Researcher: The target is a GFA family protein from Streptococcus, and the binder is a nanobody.

Target sequence: MIKGSCLCGKVTYEVTELISPIVFCHCSFCRKASSTAFSANALVDLASFQLLSGQEALVIYESSPRKIRHYCKQCHSQLYHTKADMPGQLTLKLGTIDRCDQDLGKLERKHIHDEQTVPWLYSSKINI

Starting nanobody: QVQLQESGGGLVQAGGSLRLSCTTSGRTFILLILSWFRQAPGEEREFVGAIRSHDGTTYYADSVKGRFTISRDNAKNTFYLQMNSLKTEDTAVYYCAASVALDGVNRPETYQYWGQGTQVTVSS

Structure prediction before any mutation:
């Protein structure tokens, strides 16, 4: 069982488990949408995902065709995104997890869009 | 899972009014467009109107513009079709539908979830 929330706590959810590898996405859309050097995401089945509170606080942004990011309107945390072509799944933003009974250490990790990795993730002083 | 249920259909005289309701249930937070379609016997489903779930923007077919209004009550997970100045040409089975996409508002094939339909009959 996985439980999570937005920063202000207005939006809360639970879901059974992650059903994919943990994906670290370096593309500029993910970096800007999360305000991080890369986002950390995984798929969940929609059938196992339950929004426990705060549906009225959700707002959306279509960041690319048919890809919809869902945010809390109060604190601006991104909870998940959806793709209209895959309506049975959500891509969960893993930074929103508060409690996880699944052993995430057993999941594969993969980085995608590595060509867009920000150059400042590593100290430049090592190369001087 | 998302489910939709229409209610409020019936018989009404031309010039009259009727309000249809569509109650949504299940994982409704993924729904972006809520719409009404109608189908007369022997015809294809026709777009009537839609509302965006997050900002309330509305769309209407030219044949109903100015006569029909879509609204919603988020607390009840229900959206409505208010039909005024009804004509015999408005006689059809009315369907509510919902989409997880923002494009193709007037195209039936872009909608993933459909109600069972409710009959509206406008008598002269």
């Amino acid at each position: 069982m996985i439980k999570g929330s937005c920063l202000c706590g207005k939006v809360t959810y639970e879901v059974t488990e992650l059903i994919s590898p943990i994906v670290f996405c370096h593309c500029s859309f993910c970096r800007k949408a999360s305000s991080t050097a890369f986002s950390a995401n995984a798929l969940v089945d929609l059938a196992s995902f339950q929004l426990l509170s705060g549906q009225e606080a959700l707002v959306i942004y279509e960041s690319s065709p048919r890809k919809i990011r869902h945010y809390c309107k109060q604190c601006h945390s991104q909870l998940y995104h959806t793709k209209a072509d895959m309506p049975g799944q959500l891509t969960l933003k893993l930074g929103t997890i508060d409690r996880c009974d699944q052993d995430l250490g057993k999941l594969e990790r993969k980085h995608i869009h590595d060509e867009q990795t920000v150059p400042w993730l590593y100290s430049s002083k090592i190369n001087i | 899972q998302v489910q939709l249920q229409e209610s409020g259909g019936g018989l009404v005289q031309a010039g009259g009014s009727l309000r249809l309701s569509c109650t949504t249930s299940g994982r409704t937070f993924i729904l972006l467009i809520l719409s009404w379609f109608r189908q007369a016997p022997g015809e294809e489903r026709e777009f009537v109107g839609a509302i965006r779930s997050h900002d309330g923007t509305t769309y209407y077919a030219d044949s109903v513009k100015g006569r029909f209004t879509i609204s919603r009550d988020n607390a009840k997970n229900t959206f409505y079709l208010q039909m005024n100045s009804l004509k015999t040409e408005d006689t059809a089975v009315y369907y509510c539908a919902a989409s997880v996409a923002l494009d193709g508002v007037n195209r039936p094939e872009t909608y993933q979830y459909w109600g069972q339909g409710t009959q509206v009959t406008v008598s002269s």

Where is the site?

Modeller: It runs from the target's helical residues L46, A47 and Q55, across strands carrying F49, I60, E62, I68 and Y80, to loop residues R66, A84 and P87. Numbering is sequential along each chain, with no antibody scheme. All structures and binding changes here are computed predictions, not measurements.

Researcher: In the binder's CDR1, R27 rests against target L46 and A47 and hydrogen-bonds to their backbone and that of F49. Say whether R27Y raises predicted binding.

Modeller: It doesn't; predicted binding is flat, so arginine stays. Tyrosine loses the hydrogen bonds and touches only L46. Its large ring may compensate through packing.

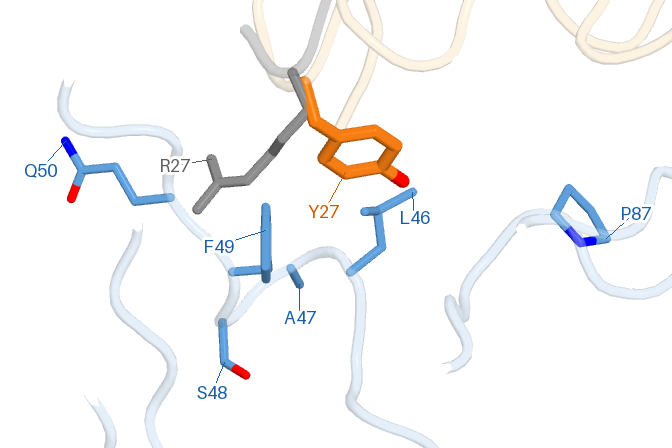
R27Y near target L46, A47 and F49, with the old side chain gray, the new one orange and target residues blue. Dashes in these pictures mark polar contacts in a single prediction; the discussion ignores those that don't recur across predictions.

Researcher: Can R27L, replacing that same hydrogen-bonding arginine, be regarded as beneficial?

Modeller: No, it is predicted to be detrimental and is dropped. The binder has no reliable placement, so its contacts can't be read. Unlike arginine and tyrosine, leucine lacks both reach and a polar tip, which may matter beside exposed target backbone.

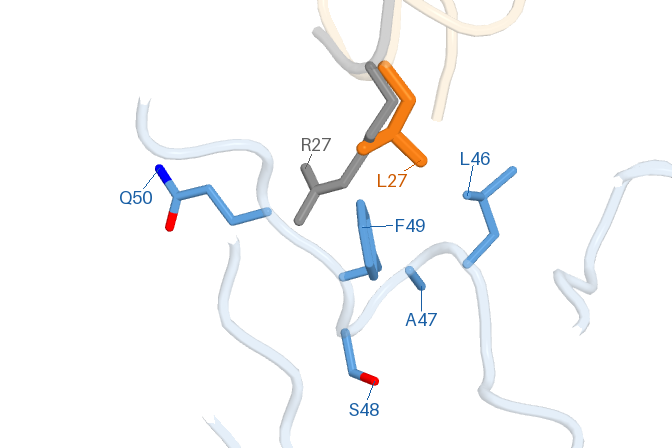
R27L near target L46, A47 and F49.

Researcher: Y113 in CDR3 only grazes target P87. I'm thinking about Y113L. Worth it?

Modeller: Probably not; binding is predicted to fall, and tyrosine stays. The variant's pose is uncertain, and so faint a contact doesn't explain the loss. The ring may support CDR3's own shape.

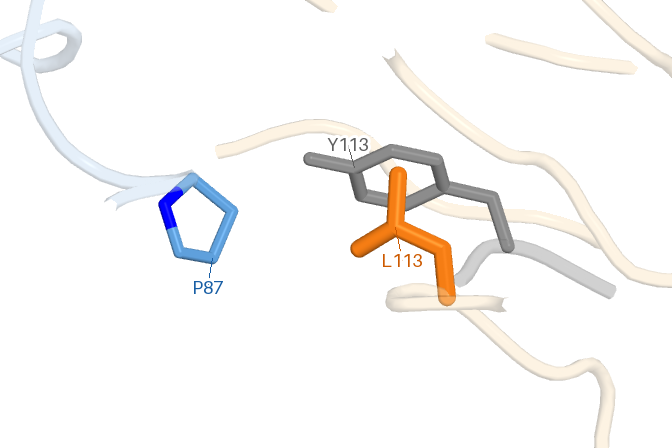
Y113L beside target P87.

Researcher: F29 in CDR1 nestles among target L46, F49, L51, Q55 and Y80. Tell me what F29L does to predicted affinity.

Modeller: It lowers it sharply in the prediction, so F29 remains. No dependable pose emerges. Leucine is also hydrophobic, but this largely nonpolar pocket probably needs the size and flat face of an aromatic ring.

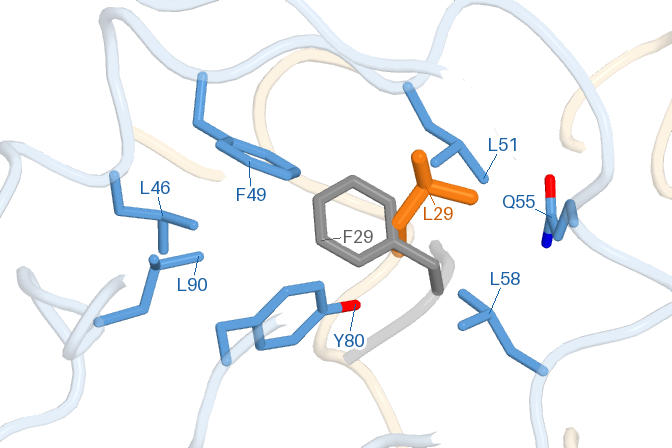
F29L among target L46, F49, L51, Q55 and Y80.

Researcher: Next along CDR1, I30 leans on target L46. Does I30V raise predicted binding?

Modeller: It doesn't; computed binding is about level, and the working design keeps isoleucine. Valine still reaches L46, so the missing methyl group seems dispensable.

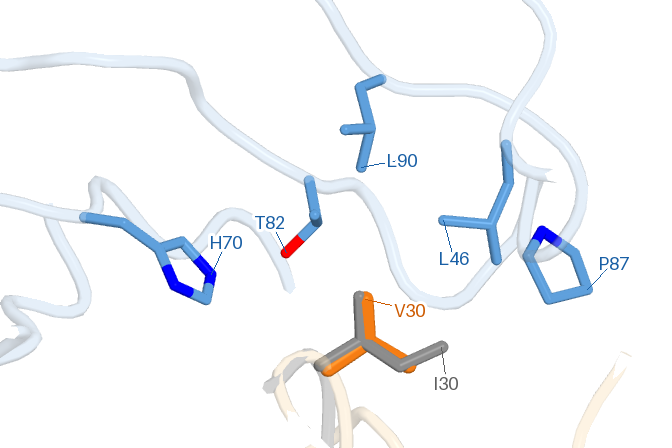
I30V near target L46, H70, T82 and L90.

Researcher: Can I30L, at that same contact with L46, be considered beneficial?

Modeller: No, the predicted effect is detrimental, and I30 stays. The binder's placement becomes uncertain. Isoleucine and valine both branch next to the backbone, whereas leucine branches farther out, so shape probably matters more than size here.

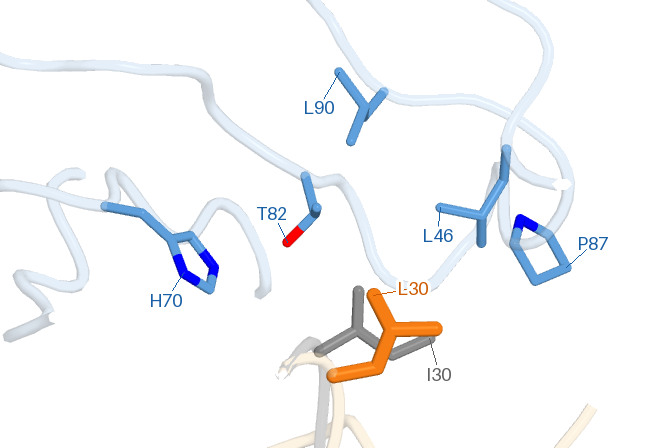
I30L near target L46, H70, T82 and L90.

Researcher: N106 in CDR3 has no consistent contact with the target. Is N106D worth it?

Modeller: Not for binding; no change is expected, so it isn't adopted. Aspartate makes no lasting contact either, and its charge is presumably too remote to matter.

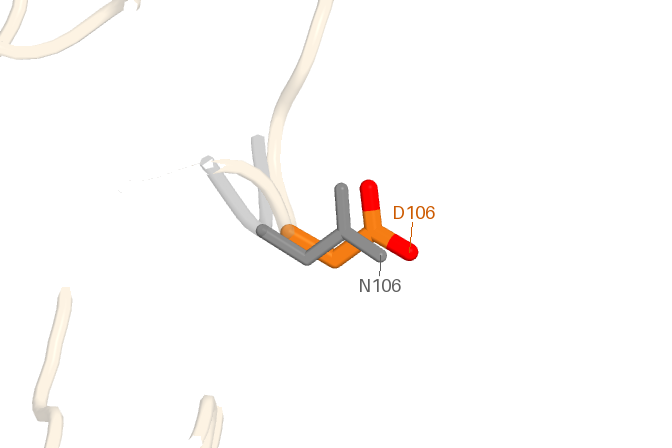
N106D, with no target residue close enough to be drawn.

Researcher: Back to binder R27, which touches target L46 and A47 and bonds to the backbone there and at F49. What does R27K do to predicted affinity?

Modeller: It raises it in the model, and K27 enters the working design. Lysine keeps the packing against L46 and A47 but, of the backbone bonds, only the one to F49. Its slim, flexible chain may seat a positive tip more comfortably, though the contacts alone don't explain the gain.

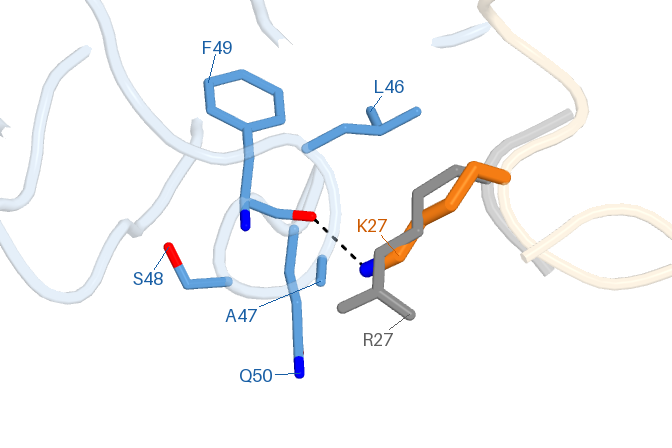
R27K near target L46, A47, F49 and Q50.

Researcher: V100 in CDR3 sits against target A84. Say whether V100I raises predicted binding.

Modeller: It does, by the prediction, and I100 is carried forward with K27. Isoleucine holds on to A84 and also reaches target P87. The extra carbon probably fills a gap against this nonpolar part of the loop.

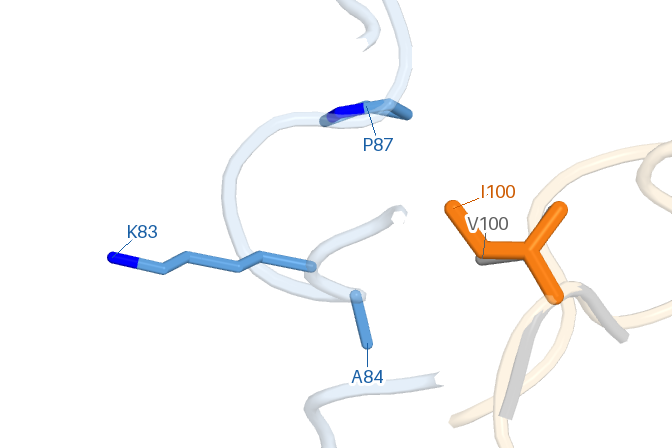
V100I beside target K83, A84 and P87.

Researcher: L102 in CDR3 lies across target I60, E62 and I68. Can L102K be regarded as beneficial?

Modeller: No, it is predicted to be strongly detrimental, so leucine stays. Lysine loses both isoleucines and touches E62 without forming a salt bridge. Elsewhere, binder Q112 meets target P87, and binder D103 comes close to the similarly negative E62. Lost hydrophobic packing and charge repulsion probably both contribute.

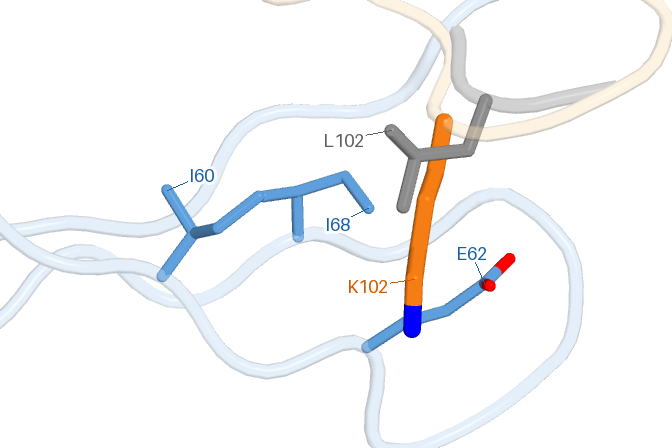
L102K beside target I60, E62 and I68.

Researcher: T28 in CDR1 hydrogen-bonds to target Q55. I'm thinking about T28N for this round. Worth it?

Modeller: Not for binding; the prediction is about the same, and threonine remains. Asparagine only brushes Q55, which suggests that the hydrogen bond contributes little.

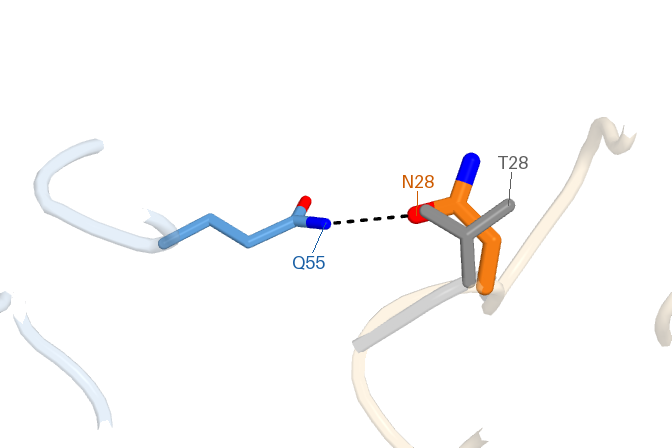
T28N beside target Q55.

Researcher: A101 in CDR3 lightly touches target R66 and A84. Tell me what A101K does to predicted affinity.

Modeller: Predicted affinity drops steeply, and the substitution is discarded. Lysine presses against A84, while binder D103 again ends up near target E62. A long, positive side chain may fit poorly beside R66 and shift the loop, bringing the two acids together.

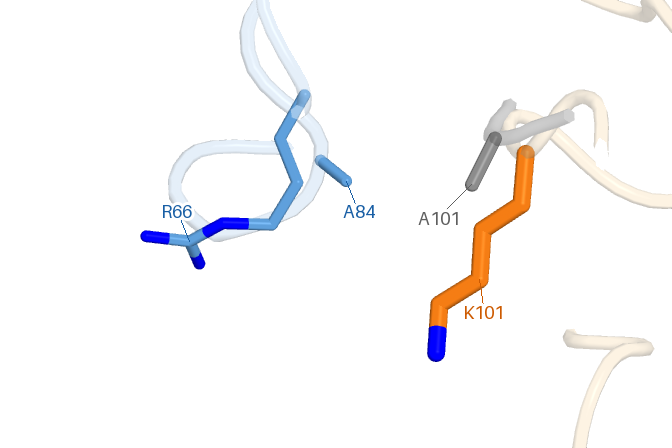
A101K near target R66 and A84.

Researcher: D103 itself, in CDR3, forms a salt bridge with target R66. Does D103W raise predicted binding?

Modeller: It doesn't; it lowers modelled binding, so aspartate is kept. Tryptophan hydrogen-bonds to target E62 instead, which apparently can't make up for the lost charge pair.

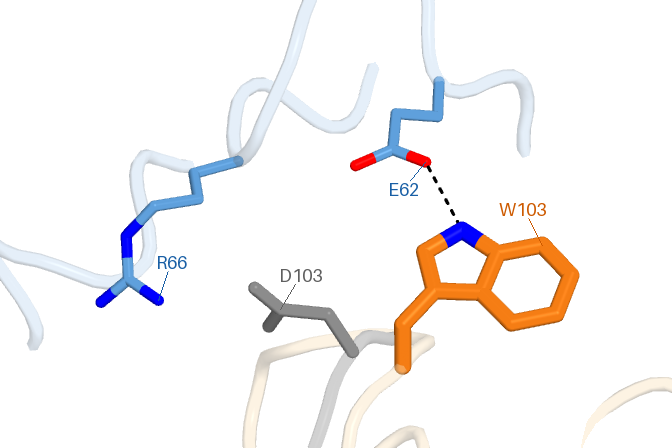
D103W near target E62 and R66.

Researcher: In the working design, Q112 in CDR3 makes no persistent target contact. Can Q112H be counted as beneficial?

Modeller: Yes, it is predicted to be beneficial, and H112 joins K27 and I100. Histidine hydrogen-bonds to the backbone of target A84 and lies against A84 and P87. Its compact ring offers both a packing face and a polar nitrogen, which probably suits the loop that I100 already touches.

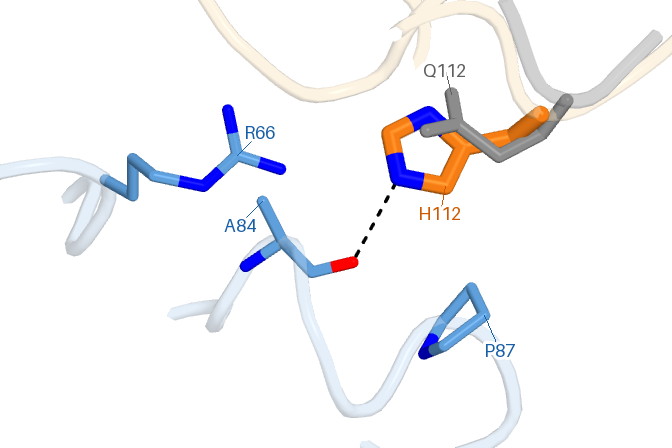
Q112H near target R66, A84 and P87.

Researcher: Binder K27 now rests on target L46 and A47 and hydrogen-bonds to Q50 and the F49 backbone. Is K27V worth it?

Modeller: Probably not; binding is predicted to fall a long way, and lysine stays. The variant can't be placed reliably. Like leucine earlier, valine is branched, nonpolar and presumably too short, and its side chain offers no hydrogen bond.

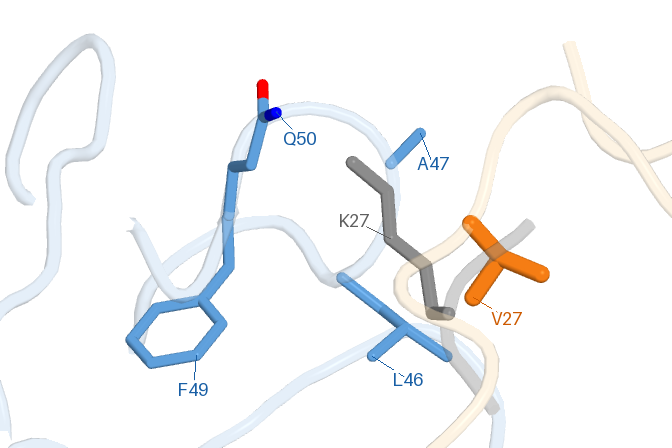
K27V near target L46, A47, F49 and Q50.

Researcher: In the current working design, T28 in CDR1 only skims target Q55. What does T28K do to predicted affinity?

Modeller: It lowers it greatly in the prediction, so T28 is retained. There is no trustworthy pose to show why. Since asparagine is tolerated, lysine's length or its charge next to binder K27 is a likelier cause than losing the touch on Q55.

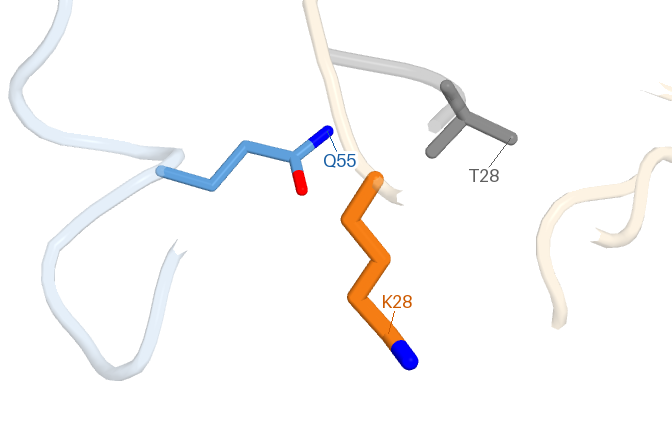
T28K beside target Q55, with the variant laid onto the earlier design's pose.

Researcher: Which design is best overall?

Modeller: The one carrying R27K+V100I+Q112H. Its predicted binding is far better than the starting nanobody's, though confidence in the modelled interface is only moderate.

Final sequence: QVQLQESGGGLVQAGGSLRLSCTTSGKTFILLILSWFRQAPGEEREFVGAIRSHDGTTYYADSVKGRFTISRDNAKNTFYLQMNSLKTEDTAVYYCAASIALDGVNRPETYHYWGQGTQVTVSS

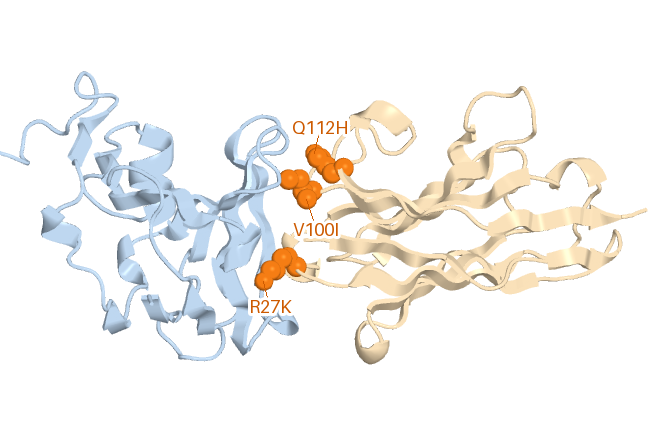
The whole final complex, with the target pale blue, the binder pale orange and side chains that differ from the start as orange spheres.

Researcher: So what does this target want from a binder?

Modeller: In CDR1, the predictions favor the aromatic F29 in the pocket around target L46, F49, L51 and Y80, with isoleucine or valine at binder position 30. Position 27 does best with a long, polar-tipped side chain, especially lysine, reaching target Q50 and the F49 backbone.

In CDR3, they favor isoleucine at 100 and histidine at 112 against target A84 and P87, a small residue at 101, hydrophobic L102 over target I60 and I68, and acidic D103 paired with target R66. They also favor keeping Y113, despite its slight contact.

They argue against leucine or valine at binder position 27, leucine at 29, 30 or 113, tryptophan at 103, and lysine at 28, 101 or 102. Changes that bring binder D103 close to target E62 also look best avoided.